# A helical minibinder for an Escherichia coli glycosyltransferase

The target was a glycosyltransferase family 1 protein from Escherichia coli, possibly represented here by a single domain.

Target sequence: MGKNIVVISAVNFTTGGPFKTVLKNVLTATKDRAECKFIALVHSSAELMELFPWVEFIEYPEVKSSWVKRLYFEYITCNRLSKVIKATHWVCLHDITANVSVPYRFVYCHNPAPFYKYLSYRDIIGEPKFYLFYLFYGLLYNINIKKNTAVFVQQQWLKKEFEKKYKLKNVVVSRPEDICPFESDEQKFGKK

Starting binder: SDEEFEELFKPHFEFYGVKSPEEQKEMIKEFREFVDNMLELRDKNPRFRELYDKIFGNGGDIDSDEFNEFMELLFRYIEEKQEENQ

This is the structural model for those sequences.
């Protein structure tokens, strides 16, 4: 009925490296998709606006350096925004599935930290706040990940680990030098 | 301690590009305040305590709607305290 409204969340991407490349690849893939309106949630839009003038940008410069503001963003701000703009697709590029009400939801997971075993039993016994922190982080990756239409990772070993740990069947490998997987994933952007 | 906390979460800081020691200390301070607010609210709000116990008492046996309610209650409390301090 209406036009697809696709939100791309990348508020932690401010510097070079693989994160900047992923964001630029995703934004490049939005070109010439007249059936979609694209809204990007970013730290800073100054450089991106000139490269991607067809994308509407909303800046959240305070989120990157404040862990608590990042949680508020993901759970409160994004929830309200998705309802106000009636977003149809939500694409999160930075590991945590946002708390949004949309038909099609996607997450791009880069951080292998959930699979590193760095919990110390000494930390658990000696400091209750470390236990709360550790358990809370585990829930952030777990609690909403199954709600995604697809989960994107950069490497095959991450695909296998995510499928095993979270019992997922919808993990897709998308490498940094191969931007076509985002363009060809019609489920990511819905029909038409 | 702050040093133990930094070591535990160093991979997250490096992965997300938080490189300044001052920025890392600020994030750790914010997290400690977040946890303190959580524990305060647990003692004051029976519904929040119920949700807290599902998260931490039962090894994370909480559904996503309940977790979202937990987060909403907590952030309302934090906002209330910030308004009171003004």
């Amino acid at each position: 009925m209406g036009k697809n409204i696709v939100v791309i969340s990348a508020v932690n991407f401010t510097t070079g490296g693989p994160f900047k490349t992923v964001l630029k690849n995703v934004l490049t893939a939005t070109k010439d998709r007249a059936e979609c309106k694209f809204i990007a949630l970013v730290h800073s839009s100054a450089e991106l606006m000139e490269l991607f003038p067809w994308v509407e940008f909303i800046e959240y410069p305070e989120v990157k350096s404040s862990w608590v503001k990042r949680l508020y963003f993901e759970y409160i701000t994004c929830n309200r925004l998705s309802k106000v703009i009636k977003a149809t697709h939500w694409v999160c590029l930075h590991d945590i599935t946002a708390n949004v009400s949309v038909p099609y939801r996607f997450v791009y997971c880069h951080n292998p930290a959930p699979f590193y075993k760095y919990l110390s039993y000494r930390d658990i016994i000696g400091e209750p706040k470390f236990y709360l922190f550790y358990l809370f982080y585990g829930l952030l990756y777990n609690i909403n990940i199954k709600k995604n239409t697809a989960v994107f990772v950069q490497q095959q070993w991450l695909k296998k680990e995510f499928e095993k740990k979270y019992k997922l069947k919808n993990v897709v490998v998308s490498r940094p030098e191969d931007i076509c997987p985002f363009e060809s994933d019609e489920q990511k952007f819905g029909k038409k | 301690s702050d040093e133990e906390f930094e070591e535990l979460f160093k991979p997250h800081f490096e992965f997300y590009g938080v490189k300044s020691p001052e920025e890392q200390k600020e994030m750790i301070k914010e997290f400690r305040e977040f946890v303190d607010n959580m524990l305060e609210l647990r003692d004051k709000n029976p519904r929040f305590r119920e949700l807290y116990d599902k998260i931490f008492g039962n090894g994370g046996d909480i559904d996503s709607d309940e977790f979202n309610e937990f987060m909403e209650l907590l952030f309302r409390y934090i906002e209330e305290k910030q308004e009171e301090n003004q």

The site was largely helical. One stretch of the target presented Trp67, Val68, Leu71, Tyr72, Tyr75 and Ile76, and another Phe130, Phe133, Phe136 and Leu139, with polar residues such as Ser66, Asn111 and Lys129 nearby. The binder had 86 residues and four helices. Each step introduced mutations into the parent, the best design up to that point. All structures and effects on binding were computed, and none was measured.

## Step 1: F15E, F34Q, L39Y

Binder Phe15 rested against target Phe19, His110, Asn111 and Pro112, and Phe34 against target Trp67, Val68, Leu71 and Phe136; Leu39 grazed target Leu132. The mutations were predicted to be deleterious. The variant could not be placed reliably, perhaps because two large nonpolar contacts had become polar.

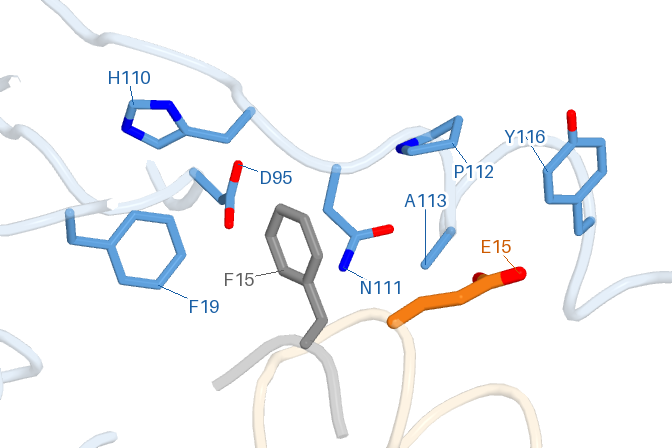
F15E near target Phe19, His110 and Asn111, with the old side chain gray, the new one orange and target residues blue. These views use one predicted model apiece and draw its polar contacts as dashes; the text follows the consensus of the predictions, so the two can differ.

## Step 2: Y16W, F34W

Binder Tyr16 made a backbone hydrogen bond to target Lys64, while Phe34 occupied the patch around target Trp67. Predicted binding was essentially unchanged. Trp16 met target Arg70 and Ile96 and hydrogen-bonded to Tyr137, and Trp34 kept all four partners, suggesting room for a larger aromatic ring.

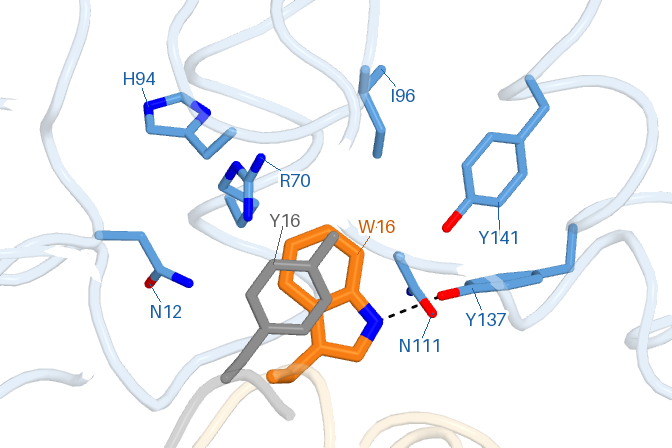
Y16W beside target Arg70, Ile96 and Tyr137.

## Step 3: L8F, F15A, V18A

Binder Leu8 brushed target Asp123 and Phe130, Phe15 lay on the target's His110 loop, and Val18 had no lasting partner. The combination was predicted to be neutral. Phe8 reached target Tyr118, whereas Ala15 retained little contact. Either the ring at position 15 was dispensable or new packing offset its loss.

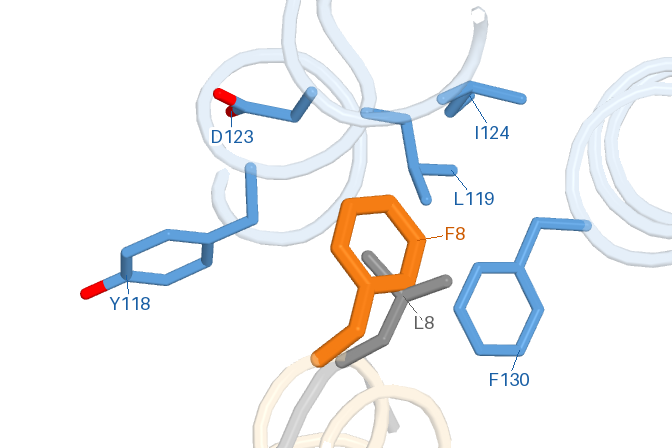
L8F with target Tyr118, Asp123 and Phe130.

## Step 4: F5M, E30Y, F56I

Binder Phe5 contacted target Phe130, Glu30 hydrogen-bonded to target Ser66, and Phe56 covered target Leu132 and Leu135. The variant was expected to be a weaker binder. No dependable binding mode emerged; disruption of the hydrogen bond or removal of either ring could have been responsible.

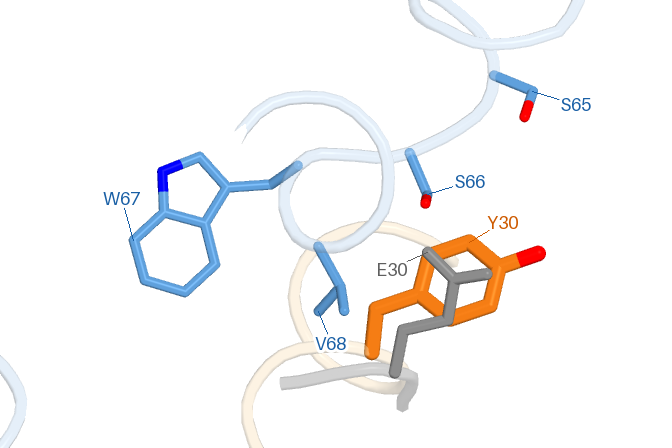
E30Y next to target Ser66, Trp67 and Val68.

## Step 5: G59H, G60S, E79N

The binder's two loop glycines had no persistent contacts, and its Glu79 hydrogen-bonded to target Tyr72. By the score, the variant matched the parent. His59 and Ser60 remained unengaged and Asn79 only skimmed the tyrosine, so that hydrogen bond probably contributed little.

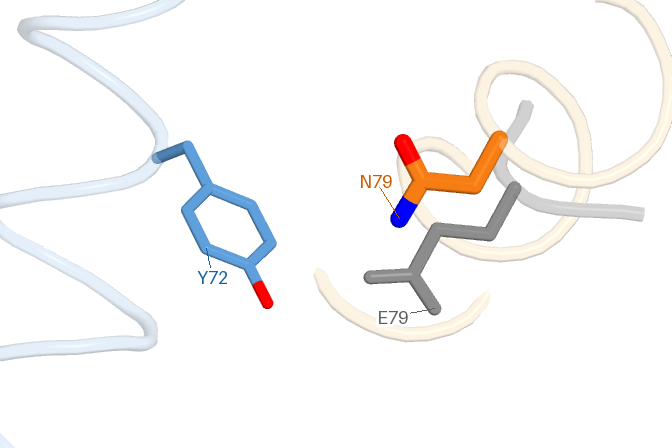
E79N and target Tyr72.

## Step 6: E30S, D36W, E72M

Three binder carboxylates were replaced: Glu30, bonded to target Ser66; Asp36, salt-bridged to target Lys129; and Glu72, lying against target Ile76. Predicted binding was reduced. The variant's placement was uncertain, leaving the loss of polar anchors a plausible but untested explanation.

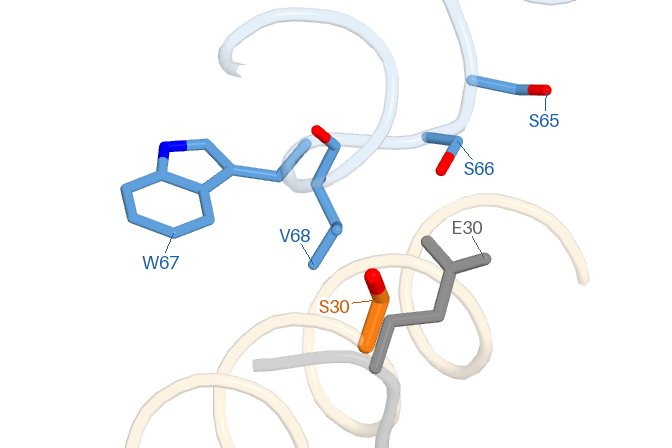
E30S by target Ser66 and Val68, with the variant superimposed on the parent's pose.

## Step 7: F15G, F75L

Binder Phe15 touched target Phe19 and the His110 loop, and Phe75 nestled among target Val68, Leu71, Tyr72 and Ile76. These mutations were predicted to be neutral. Gly15 made only glancing contacts, again suggesting that the ring was dispensable. Leu75 kept every partner but the valine, apparently enough nonpolar packing.

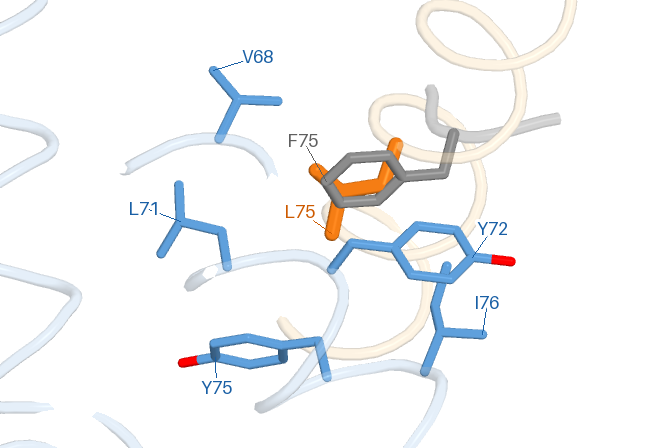
F75L among target Val68, Leu71, Tyr72 and Ile76.

## Step 8: H12E, V35L, N68L

Binder His12 scarcely reached target Tyr137, Val35 leaned on target Lys129, and Asn68 hydrogen-bonded to target Asn99. The variant was superior by the score and became the parent. Glu12 lay against target Trp67 and hydrogen-bonded to Asn111 and Tyr137. Leu35 engaged target Leu132 and Phe133, and Leu68 target Ile76. Both leucines had found nonpolar partners and the carboxylate had found donors, any of which may have helped.

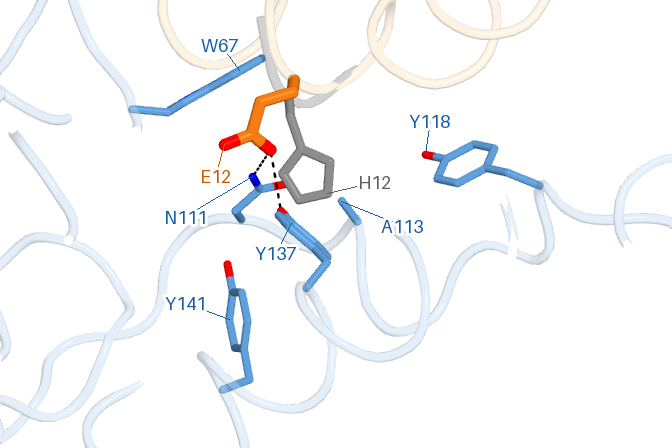
H12E with target Trp67, Asn111 and Tyr137.

## Step 9: F67L, L68G, M71L

On the binder's fourth helix, Phe67 contacted target Tyr75, Leu139 and Ile143, Leu68 target Ile76, and Met71 target Leu71. The changes were predicted to destabilize the complex. Leu67 lost target Leu139, Gly68 had no stable contact, and the new Leu71 met target Tyr75. Smaller side chains likely thinned the packing, and glycine may have loosened the helix.

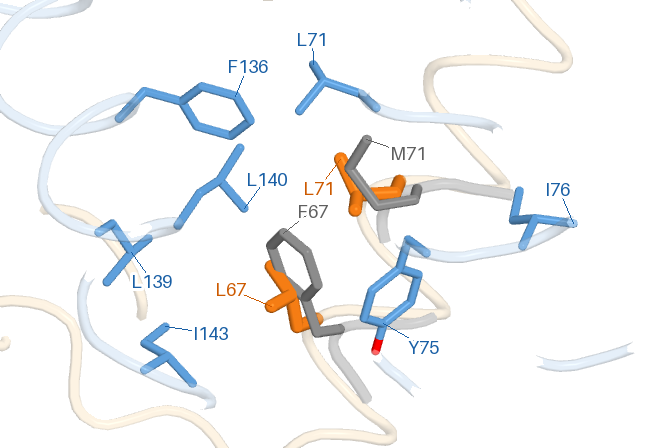
F67L and M71L facing target Leu71, Tyr75, Leu139 and Ile143.

## Step 10: S1A, F5Y, F31Q

Binder Ser1 made a backbone hydrogen bond to target Glu127, Phe5 touched target Phe130, and Phe31 sat among target Trp67, Phe133 and Phe136. Predicted binding was improved, and all three mutations were carried forward. Ala1 lost the hydrogen bond, Tyr5 added target Phe133, and Gln31 gave up target Phe136. Binder Glu30 and Phe34 gained contacts with target Trp67, so removing the ring at 31 may have let its neighbors settle.

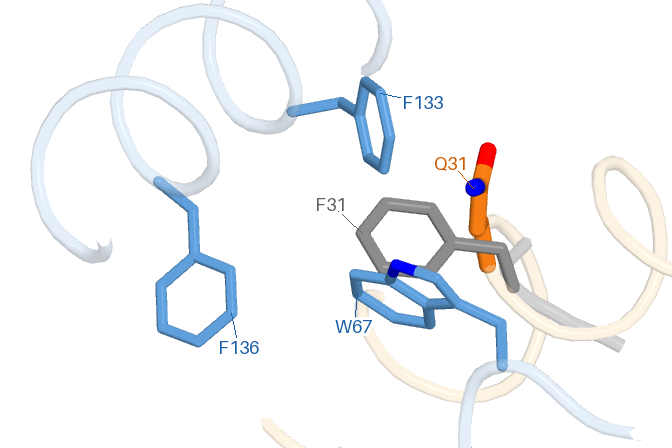
F31Q amid target Trp67, Phe133 and Phe136.

## Step 11: F9I, F75R

Binder Phe9 lay against target Phe133 and Tyr137, and Phe75 filled the patch around target Leu71. This variant was inferior by the score. The binder shifted, leaving Ile9 on target Tyr134 and Arg75 on target Val68 alone. A charge probably suited that nonpolar patch poorly, although shrinking residue 9 may also have mattered.

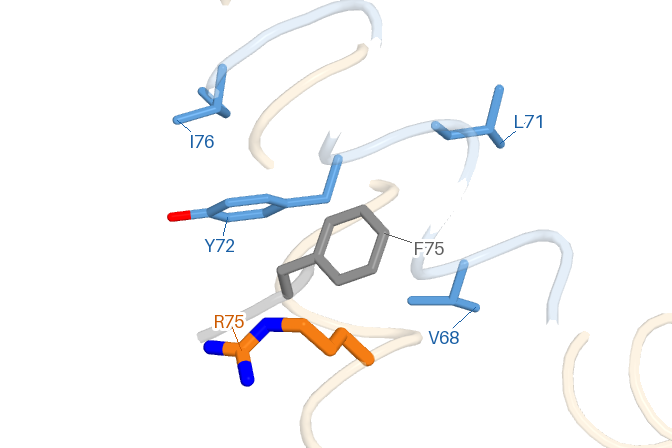
F75R near target Val68, Leu71, Tyr72 and Ile76.

## Step 12: E30T, F75I

Binder Glu30 now hydrogen-bonded to both target Ser66 and the Trp67 backbone, while Phe75 retained its four partners. The pair of mutations was predicted to be strongly deleterious, and no reliable complex was obtained. Threonine may have been too short for those bonds, and both new residues are β-branched, which helices tend to disfavor.

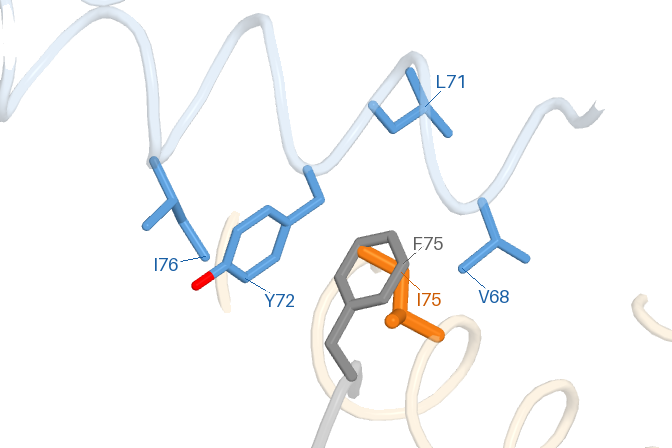
F75I beside target Val68, Leu71, Tyr72 and Ile76.

## Step 13: G59D, D61Q, F75M

Binder Gly59 made a backbone hydrogen bond to target Asn142, which Asp61 brushed; Phe75 spanned the target helix from Val68 to Ile76. The result was expected to be a weaker binder. Both loop positions disengaged, and Met75 kept only target Val68 and Tyr72. Either loss could have accounted for the decline.

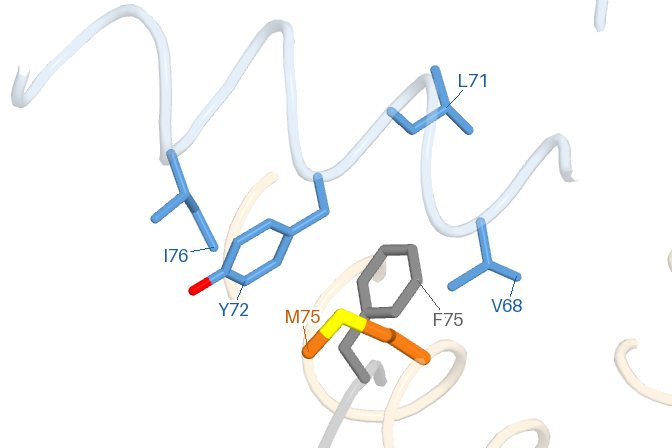
F75M with target Val68, Leu71, Tyr72 and Ile76.

## Step 14: E4R, M38I, F56D

Binder Glu4 touched target Phe130 near the like-charged Glu127, Met38 met target Phe136, and Phe56 covered target Leu132, Phe136 and Leu139. Predicted binding was greatly reduced. Arg4 gained a salt bridge to target Asp123, and Ile38 preserved its contact. Asp56, however, traded that nonpolar cluster for target Leu135 and a hydrogen bond to Tyr131, making it the likeliest cause.

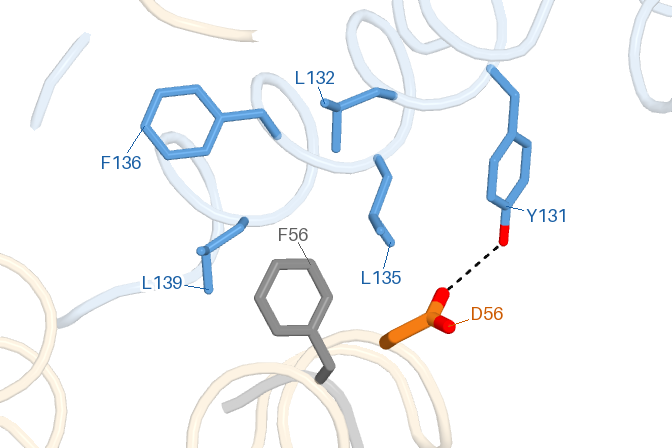
F56D near target Tyr131, Leu132, Phe136 and Leu139.

## Step 15: E26K, Q31L

Binder Glu26 had no regular partner, whereas Gln31 lay against target Trp67 and Phe133. The variant was far superior by the score and became the parent. Lys26 stayed off the target, and Leu31 kept both aromatic neighbors. Leucine probably suited these rings better than an amide, which is costly to desolvate, though an indirect effect of the charge reversal could not be excluded.

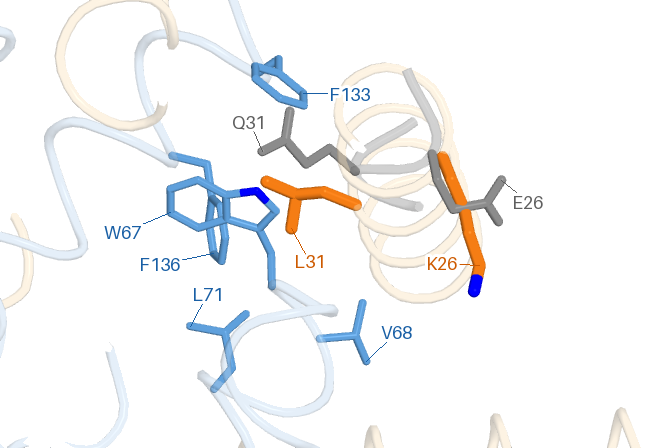
Q31L and E26K, with target Trp67, Phe133 and Phe136.

## Step 16: F9R, F13W, E23Q

Binder Phe9 bridged target Trp67, Phe133 and Tyr137; binder Phe13 and Glu23 grazed target Trp67 and Ser65, respectively. The mutations were predicted to destabilize the complex severely. The binder moved, Arg9 and Trp13 made only marginal contacts, and Gln23 made none that lasted. Introducing a charge into the aromatic cluster was a likely reason.

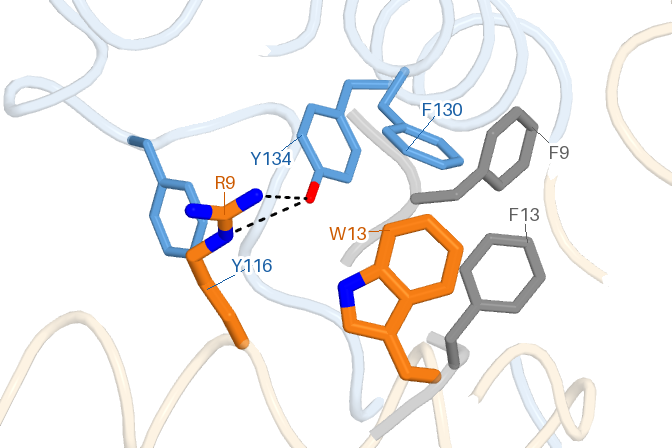
F9R and F13W near target Tyr116, Phe130 and Tyr134, with the parent superimposed on the new pose.

## Step 17: E12K, L31F

Binder Glu12 touched target Trp67 and hydrogen-bonded to Asn111, despite lying near target Asp95; Leu31 contacted target Trp67 and Phe133. A much weaker binder was predicted. Lys12 lost the hydrogen bond and approached target Arg70, while Phe31 exchanged target Trp67 for Phe136. Charge repulsion and a poorer fit of the ring may both have contributed.

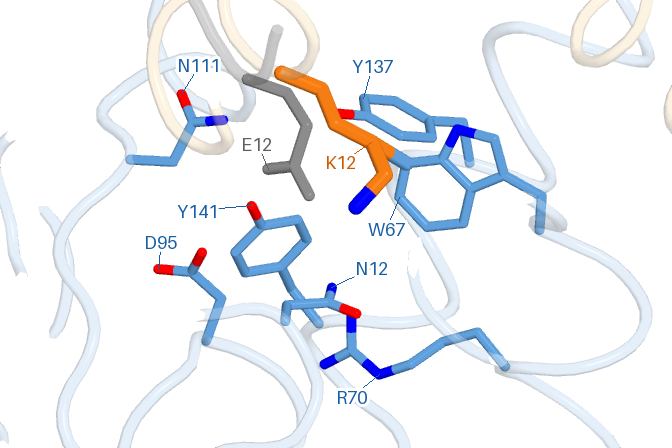
E12K among target Trp67, Arg70, Asp95 and Asn111.

## The final design and the target's preferences

The best design came from step 15 and was expected to be a much stronger binder than the start, with a confidently predicted interface. It carried S1A, F5Y, H12E, E26K, F31L, V35L and N68L.

Final binder: ADEEYEELFKPEFEFYGVKSPEEQKKMIKELREFLDNMLELRDKNPRFRELYDKIFGNGGDIDSDEFLEFMELLFRYIEEKQEENQ

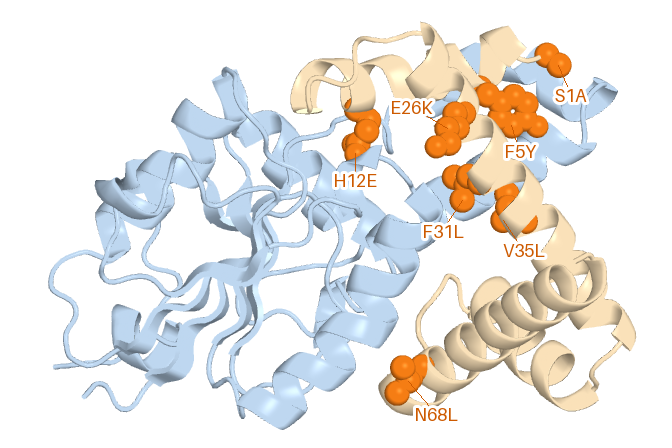
The final complex, with the target pale blue, the binder pale orange and side chains differing from the start as orange spheres.

Because mutations always came in groups, preferences at single positions remained inferences. The predictions favored a broad nonpolar binder face: aromatic rings at 5 and 9 and leucines at 31 and 35 around target Trp67, Phe130 and Phe133; an aromatic at 34; and large hydrophobic residues at 56, 67, 68 and 71. At binder position 75, phenylalanine and the tolerated leucine both reached target Leu71 and Ile76, whereas arginine, isoleucine and methionine appeared only in inferior variants.

Among polar contacts, the predictions favored binder Glu12 for target Asn111 and Glu30 for target Ser66, and possibly Asp36 for target Lys129. Binder positions 15 and 79 appeared permissive. The changes to avoid were charges at 9, 56 or 75, lysine at 12, replacement of Glu30, and trimming the side chains at 67, 68 and 71 together.